The target was a Crp/Fnr family transcriptional regulator from Chloroflexus.

Target sequence: MNSDTLSHSRLLTGLASNDIAVIMRFAETIQVKRDTQLFADGDPATHLYLIVTGQIRLYKLTPTGRQSVFRIAEAHEVIGLSAIVSESRYTLYAQSISAGHMLAWPTLMFQSLMQQFPQLQRNAMQLLSEYREDLQDQLLEMATNDVEIRLAKALVRWMKRHCDMACPAPLTIPLLQRDLADLIGASPYTISRLLHQWQEEGLVQVQHGRLIVSDRQQLFAKAEVL

Starting minibinder: ERLRLRDEGSEQFYNVNSDLLKRYLEKYFPRDRDYDDREIREFVREYIEDLRRRGRDARPNEDFLREMVRRFLERRRRR

Modelled complex:
């Protein structure tokens, strides 16, 4: 057993050594190989894990099957903590990046441990709240930043294909907002909001069935952000 | 340090196992609702102490819990 994991784990913070000893008796040691799935999004939440060695990727799948990674958990960190709140289901996929090992508690046993050790319960709730907030923040940031850049790049690509850069402004792009949304993989609402914002900035003029680019230099500047 | 951890917190260890037995009975055997906490604690203590006398370290896992429940229900039917 790696004593550094026990002493540095936020899950066990503030517990007496005797209490930690009892909690550890209910844990199983699990070895994982590289690229091993520990649990899937939507599965009944059966275990909570404390990482001793190795790294675990926590992600959701997009409709196209690509991974959207929300967290990479490392030694001393806890995964699957949402499993203990109310017989819930896992909300993310968990897959090992590297070989390693971890401590696992069945959900029922960990719930009993939390009842016996109120400090353990407090630690678990604090960690769960922090992880949830981090996921929410990451989701908002990814949705906002990626879509604007993708929209700008798509318009620049269209302009390069259909017009010499020496063409007079304004430039007309005959695309529906729904078509733009499908092209860059965003909601029609998000595209409409962004185009309205750009119109306020004098970048474009939104018309039925088409988009007029009023300021090519500003559009290029938005598209060069990577 | 391993030996020290194994022997510490015995009362808490019995309390957790007693709560686990109670939770399992309530979740999976709801028709057996006339037991009380003292009955559970006495059984758990005797069961675990018997395992220790036989030289077996009580290792709480799902098989251990299932066997503990089976023995508890068997003991009650004899009464």
């Amino acid at each position: 057993m790696n004593s550094d994991t026990l002493s540095h784990s936020r899950l066990l913070t503030g517990l007496a050594s005797n209490d930690i000893a009892v909690i550890m008796r209910f844990a199983e040691t699990i070895q994982v190989k590289r690229d091993t799935q520990l649990f899937a999004d939507g599965d009944p939440a059966t275990h909570l894990y404390l990482i001793v060695t190795g790294q675990i990727r926590l992600y959701k799948l997009t409709p196209t099957g690509r991974q959207s990674v929300f967290r990479i958990a490392e030694a001393h960190e806890v995964i699957g903590l949402s499993a203990i709140v109310s017989e819930s289901r896992y909300t993310l996929y968990a897959q090992s990046i590297s070989a390693g090992h971890m401590l696992a508690w069945p959900t029922l046993m960990f719930q009993s441990l939390m009842q016996q050790f109120p400090q353990l319960q407090r630690n678990a709730m604090q960690l769960l709240s922090e992880y949830r907030e981090d996921l929410q923040d990451q989701l908002l940031e990814m949705a906002t930043n990626d879509v604007e850049i993708r929209l700008a790049k798509a318009l620049v690509r269209w302009m390069k294909r259909h017009c010499d850069m020496a063409c007079p402004a304004p430039l007309t792009i005959p695309l529906l907002q729904r078509d733009l949304a499908d092209l860059i993989g965003a909601s029609p609402y998000t595209i409409s909001r962004l185009l309205h914002q750009w119109q306020e900035e004098g970048l474009v003029q939104v018309q039925h069935g088409r988009l007029i680019v009023s300021d090519r230099q500003q559009l290029f500047a938005k598209a060069e952000v990577l | 340090e391993r030996l020290r951890l194994r022997d510490e917190g015995s009362e808490q260890f019995y309390n957790v196992n007693s709560d686990l037995l109670k939770r399992y009975l309530e979740k999976y055997f709801p028709r057996d609702r006339d037991y009380d906490d003292r009955e559970i604690r006495e059984f758990v203590r005797e069961y675990i102490e018997d395992l220790r006398r036989r030289g077996r370290d009580a290792r709480p896992n799902e098989d251990f819990l299932r066997e503990m429940v089976r023995r508890f229900l068997e003991r009650r039917r004899r009464r």

All structures and outcomes here were computed, and none was confirmed by experiment.

The first trial made three mutations in the binder: Gly9Lys, Gln12His and Phe13Leu. Gly9, in a loop, had grazed the target's Val22, while on helix 2, Gln12 had rested against target Phe117 and Phe13 against target Arg25 and Phe26. Predicted binding was much weaker, and the variant could not be placed reliably on the target. Losing an aromatic ring beside target Phe26 may have mattered, but the three effects could not be separated.

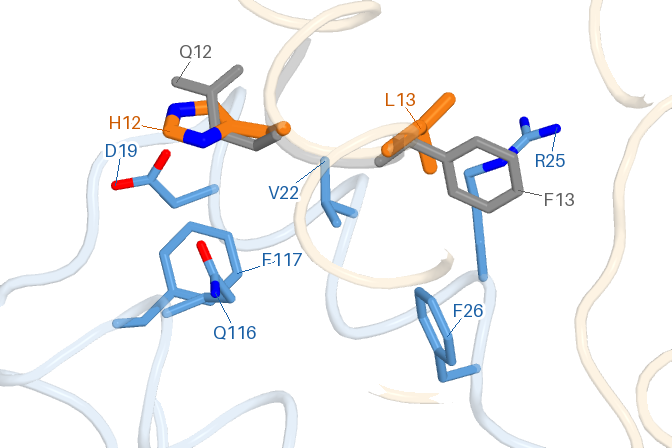
Gln12His and Phe13Leu near target Arg25, Phe26 and Phe117, with old side chains in gray, new ones in orange and target residues in blue. Here and below, any dashes link polar atoms that lie close in one sampled model; the discussion ignores those that don't recur across predictions.

Trial 2 tested Arg23Glu on helix 2. The arginine had lain along target Leu108, Gln111 and Ser112 and hydrogen-bonded to target Gln115. Computed binding went down sharply, leaving no dependable picture of the complex. Glutamate is shorter and oppositely charged, and probably could not reproduce arginine's reach or its hydrogen bonding.

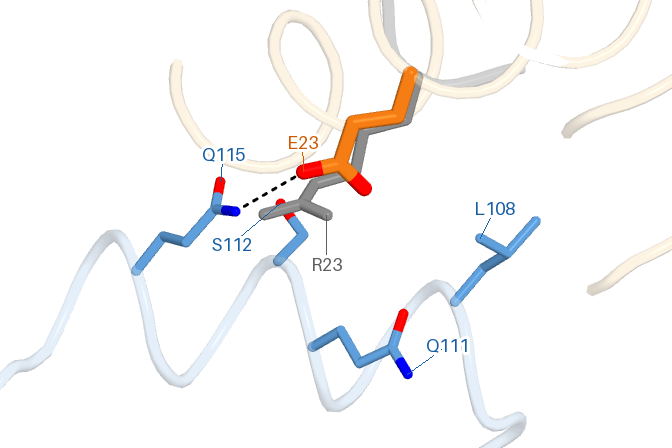
Arg23Glu beside target Leu108, Gln111, Ser112 and Gln115.

In trial 3, Gln12Tyr replaced the glutamine that touched target Phe117. The design ranked far lower than the start, and its position on the target was uncertain. Pairing two aromatic rings can be favorable, but this spot may have been poorly shaped for a large, rigid side chain.

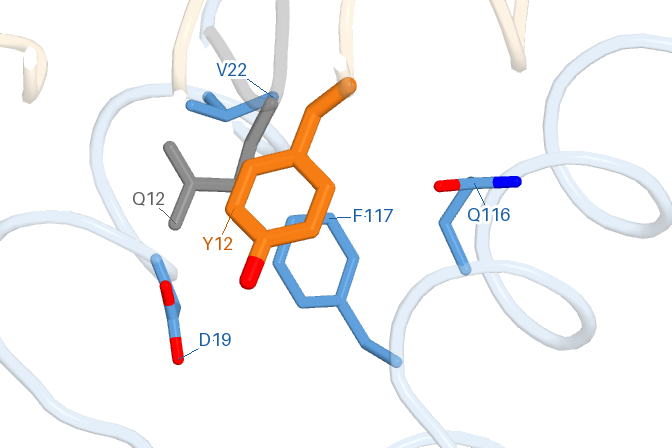
Gln12Tyr with target Val22, Gln116 and Phe117.

Trial 4 combined Arg6Trp, Val16Tyr and Arg23Gln. Arg6 on helix 1 had only brushed target Arg25, Val16 on helix 2 had nestled among target Phe26, Leu113 and Gln116, and Arg23 had supplied the hydrogen bond to target Gln115. The modelled interaction got much weaker, with no trustworthy arrangement of the two chains. Crowding at position 16 and the loss of the long arginine at 23 were both plausible causes.

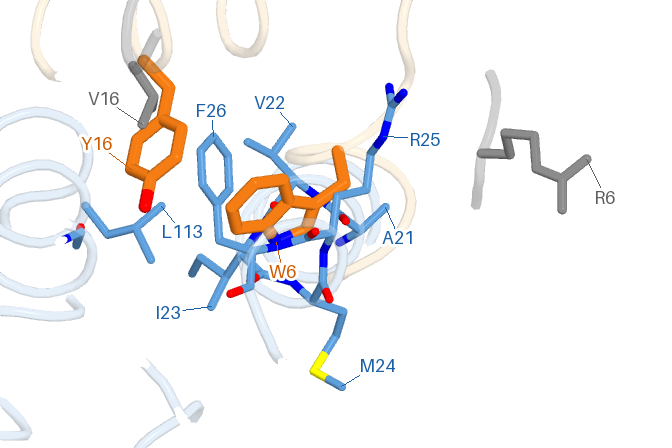
Val16Tyr and Arg6Trp near target Arg25, Phe26 and Leu113, with the variant laid onto the earlier design's pose.

Trial 5 made Gln12Pro, again at the residue facing target Phe117. Predicted binding was stronger, and this design became the running best. Proline kept that contact and also reached target Gln116, which gained a hydrogen bond from the binder's Asn15. Proline is often tolerated near the start of a helix, and its compact ring may have steadied the backbone while fitting closely against the target.

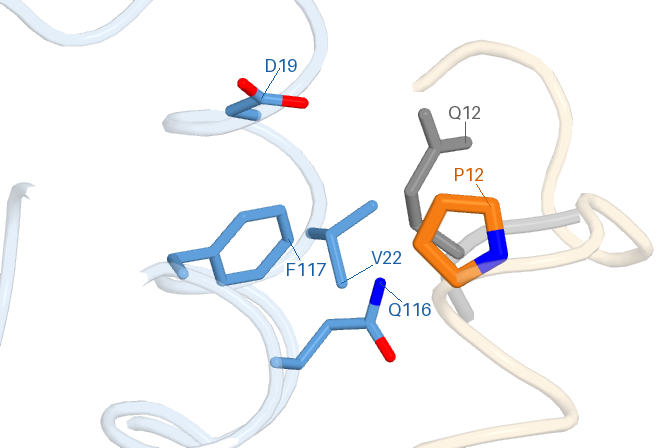
Gln12Pro next to target Gln116 and Phe117.

Glu8Gln, Phe13Leu and Arg23Tyr came together in trial 6. In the running best, Glu8 on helix 1 formed a salt bridge with target Arg25, Phe13 leaned on target Arg25 and Phe26, and Arg23 stretched along the target helix from Leu108 to Gln115. The variant was expected to be a much weaker binder, and no convincing complex emerged. All three mutations altered contacting side chains, so any of them could have contributed.

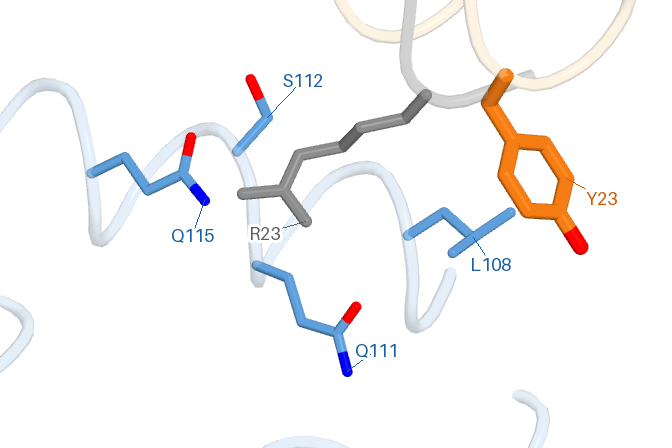
Arg23Tyr alongside target Leu108, Gln111, Ser112 and Gln115.

Trial 7 paired Asp7Pro with Leu20Thr. Asp7 on helix 1 had made marginal contact with target Arg25, whereas Leu20 on helix 2 had sat among target Phe26, Leu108, Met109 and Ser112. Computed binding went down steeply, and the binder's placement became unreliable. Proline could have disrupted helix 1, or the smaller threonine could have given up useful nonpolar contact; this trial could not distinguish the two.

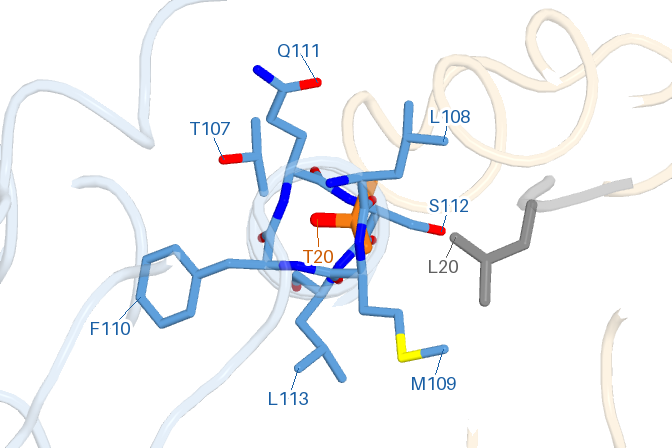
Leu20Thr near target Leu108, Met109 and Ser112, with the variant superimposed on the earlier design's pose.

Trial 8 introduced Leu3Arg, Pro12Gln and Asn15Ile. Leu3 had no consistent partner on the target, Pro12 had met target Gln116 and Phe117, and Asn15 had hydrogen-bonded to that same Gln116. The design ranked lower. Gln12 touched only target Phe117, and Ile15 stayed against target Gln116 with a side chain unable to hydrogen-bond. Giving back both contacts gained in trial 5 likely explained the decline.

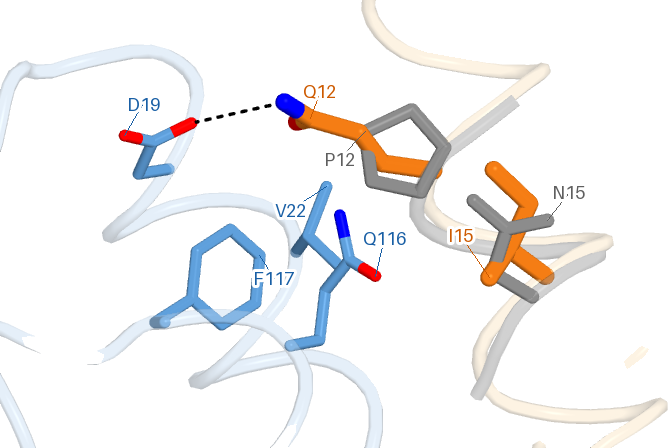
Pro12Gln and Asn15Ile with target Gln116 and Phe117.

Trial 9 brought Gly9Val, Ala58Pro and Arg71Glu. Neither Gly9 nor Arg71, on helix 4, had a lasting target contact in the running best, while the loop residue Ala58 hydrogen-bonded through its backbone to target Arg25. The modelled interaction got stronger, and all three mutations were carried forward. Pro58 kept the backbone bond, and Val9 and Glu71 made no steady contacts, so the interface offered no clear explanation. A stiffer loop around Pro58 was one possibility.

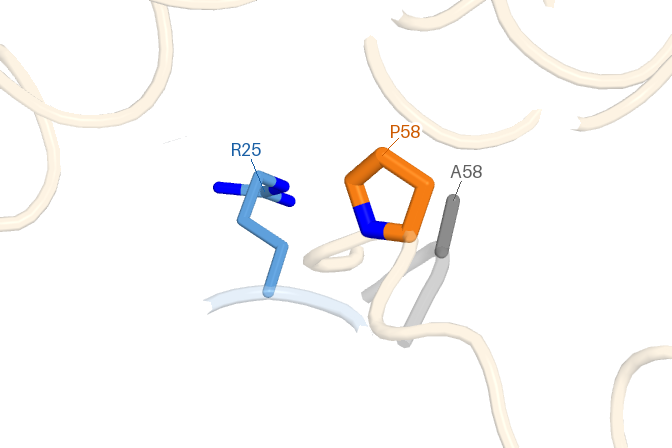
Ala58Pro beside target Arg25.

Trial 10 joined Asn17Leu with Leu20Thr on helix 2. Both old residues had touched target Phe26, and Leu20 had also met target Leu108, Met109 and Ser112. Computed binding went up, making this the running best. Leu17 lay against target Phe26, while Thr20 let go of that ring, stayed with target Leu108 and Met109, and hydrogen-bonded to target Ser112 through both side chain and backbone. The binder's Glu8 also regained its salt bridge to target Arg25.

The pair seemed to suit the surface, with a nonpolar side chain at the ring and a hydroxyl at the serine, though neither was tested alone. Threonine's presence here suggested that trial 7 had suffered from Asp7Pro, or that Thr20 needed support such as Leu17.

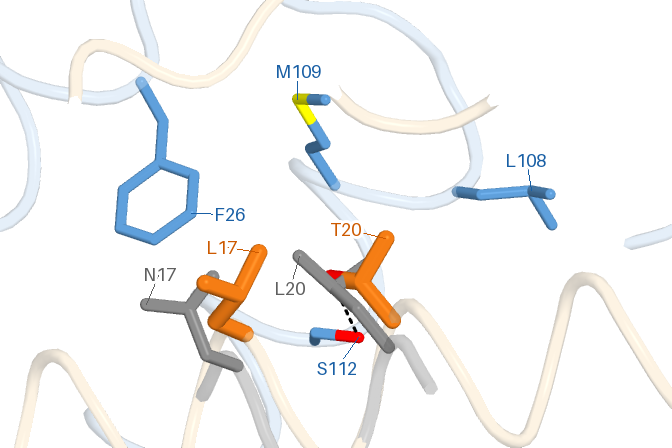
Asn17Leu and Leu20Thr among target Phe26, Leu108, Met109 and Ser112.

In trial 11, the mutations were Glu8Leu, Pro12Ala and Asp57Tyr. Glu8 and the loop residue Asp57 had each formed a salt bridge with target Arg25, and Pro12 had rested on target Gln116 and Phe117. Predicted binding was weaker. Ala12 kept proline's partners, but Leu8 hardly reached target Arg25 and Tyr57 merely lay against it; the binder's Thr20 also lost target Leu108. Removing both negative charges around the arginine was a likely cost, perhaps along with losing proline's rigidity.

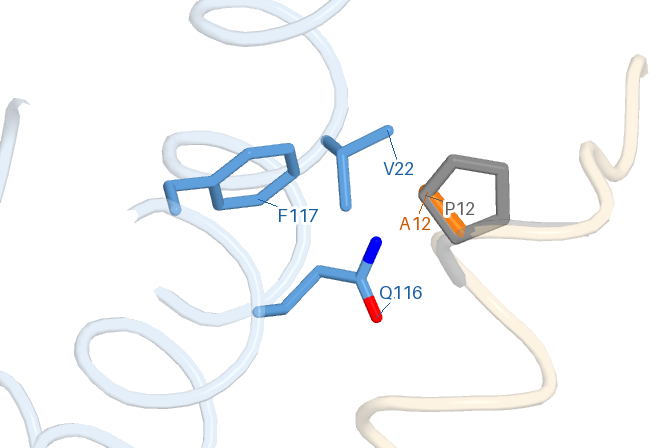
Pro12Ala near target Val22, Gln116 and Phe117.

Trial 12 made Pro12Tyr alone, at the contact with target Gln116 and Phe117. The variant ranked far lower than the running best. Tyrosine kept both partners and even added target Val22, while the binder's Arg59 gained a hydrogen bond to the backbone of target Ala27 and its Glu8 fitted less closely against target Arg25. These contacts did not explain so large a drop, but together with trial 3 the result suggested that a bulky ring was a poor match here.

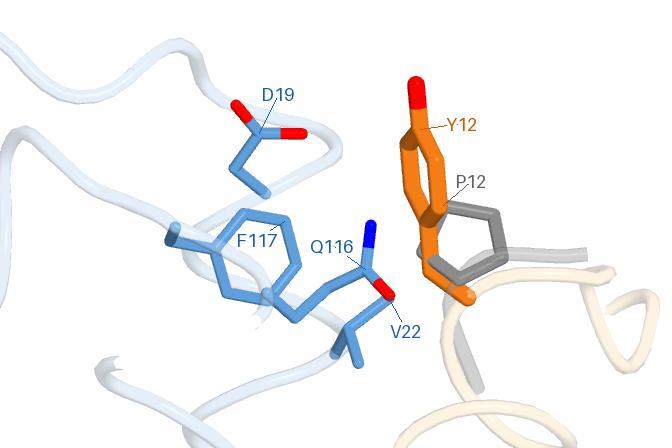
Pro12Tyr with target Val22, Gln116 and Phe117.

Trial 13 tested Asp57Glu, lengthening a side chain that formed a salt bridge with target Arg25. Computed binding was about the same, and the mutation was not kept. Glu57 only skimmed the arginine, and the binder's Glu8 lost its salt bridge too. These charge pairs may therefore have contributed little, which cast doubt on them as the whole explanation for trial 11.

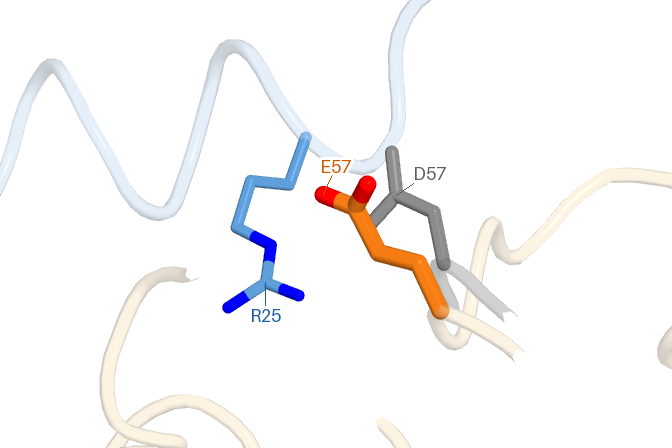
Asp57Glu next to target Arg25.

Val16Phe, in trial 14, changed the valine surrounded by target Phe26, Ser112, Leu113 and Gln116. The modelled interaction got far weaker, and the binder had no well-defined position on the target. As with tyrosine in trial 4, an aromatic ring was probably too large for the space that valine filled.

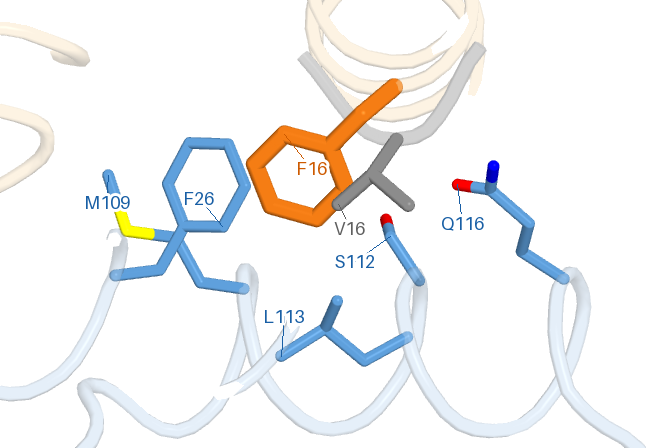
Val16Phe among target Phe26, Met109, Ser112, Leu113 and Gln116.

Trial 15 combined Phe13Tyr and Glu62Ser. Phe13 had lain against target Arg25 and Phe26, and Glu62 on helix 4 against target Pro106. The result was expected to be a weaker binder. Tyr13 retained only target Phe26, Ser62 made just glancing contact with target Glu28, His47 and Pro106, and the binder's Glu8 lost its hold on target Arg25. Either the added hydroxyl at 13 or the shorter side chain at 62 could have loosened the fit.

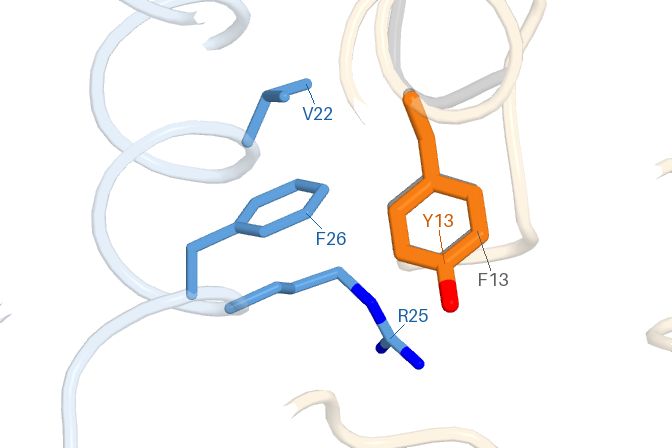
Phe13Tyr beside target Val22, Arg25 and Phe26.

Trial 16 made Tyr28Gly, Pro58Gln and Leu65Tyr. Tyr28 on helix 2 had lightly touched target Leu108, Pro58 had held the backbone hydrogen bond to target Arg25, and Leu65 on helix 4 had met target Met109. Predicted binding was much weaker. Tyr65 still reached the methionine, but Gly28 and Gln58 had no stable contacts. The binder's Glu8 lost its salt bridge, although its Arg59 gained one with target Glu28. Putting glycine in a helix and removing the loop proline may both have made the binder floppier.

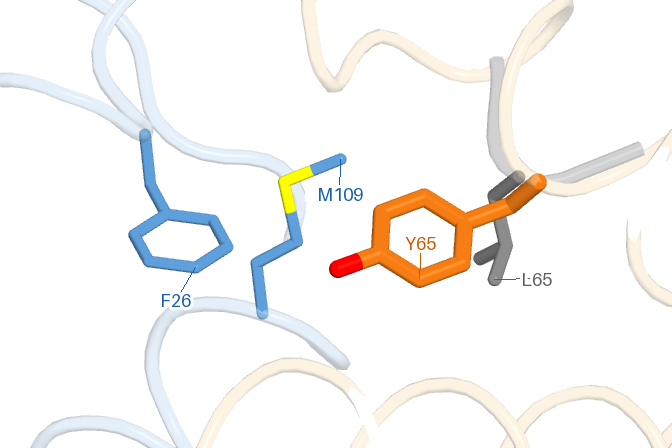
Leu65Tyr near target Phe26 and Met109.

In trial 17, Asp19Ala replaced a helix 2 side chain that hydrogen-bonded to target Ser112. The design ranked about level with the running best, which stayed in place. Ala19 only brushed target Ser112 and Gln115. The aspartate's bond seemed dispensable, perhaps because the binder's Thr20 and Arg23 also bonded to that serine.

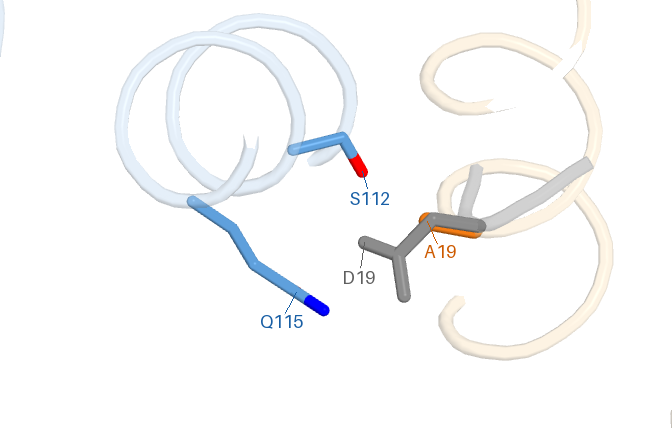
The binder's Asp19Ala with target Ser112 and Gln115.

Trial 18 tested Arg59Gln, at a loop residue whose positive charge sat close to that of target Arg25. Computed binding was essentially unchanged, and the mutation was left behind. Gln59 scarcely met the arginine, and the salt bridge from the binder's Glu8 disappeared. Either the repulsion had been mild, or that loss offset its relief.

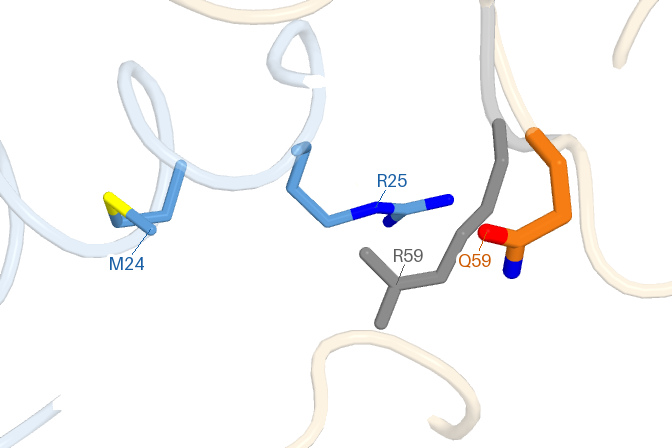
Arg59Gln near target Met24 and Arg25.

The overall best was the design from trial 10, carrying Gly9Val, Gln12Pro, Asn17Leu, Leu20Thr, Ala58Pro and Arg71Glu. It ranked far higher than the start, and its interface was predicted with confidence.

Final minibinder: ERLRLRDEVSEPFYNVLSDTLKRYLEKYFPRDRDYDDREIREFVREYIEDLRRRGRDPRPNEDFLREMVREFLERRRRR

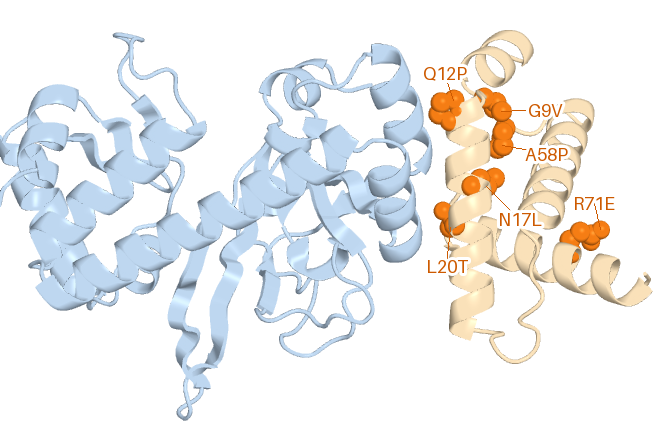
The final complex, with the target in pale blue, the binder in pale orange and the side chains that differ from the start as orange spheres.

The predictions favored a binder whose helix 2 carried the interface, covering target Phe26 and the stretch from Leu108 to Phe117. On that helix they preferred proline at 12, the only gain traced to a single mutation, and a small nonpolar valine at 16. They also favored leucine at 17 against target Phe26 together with threonine at 20 bonding to target Ser112, and a long arginine at 23 reaching target Gln115. Phenylalanine at 13 looked worth keeping, though it was only ever changed alongside other residues.

Beyond helix 2, the favored design held target Arg25 through the backbone of Pro58 and set Glu62 and Leu65 against target Pro106 and Met109, although none of these was tested alone. Binder positions 19, 57 and 59 each tolerated a substitution, so not every polar contact needed preserving. The predictions argued most clearly against tyrosine at 12, aromatic rings at 16 and a charge reversal at 23, and more tentatively against proline within helix 1 or glycine within helix 2.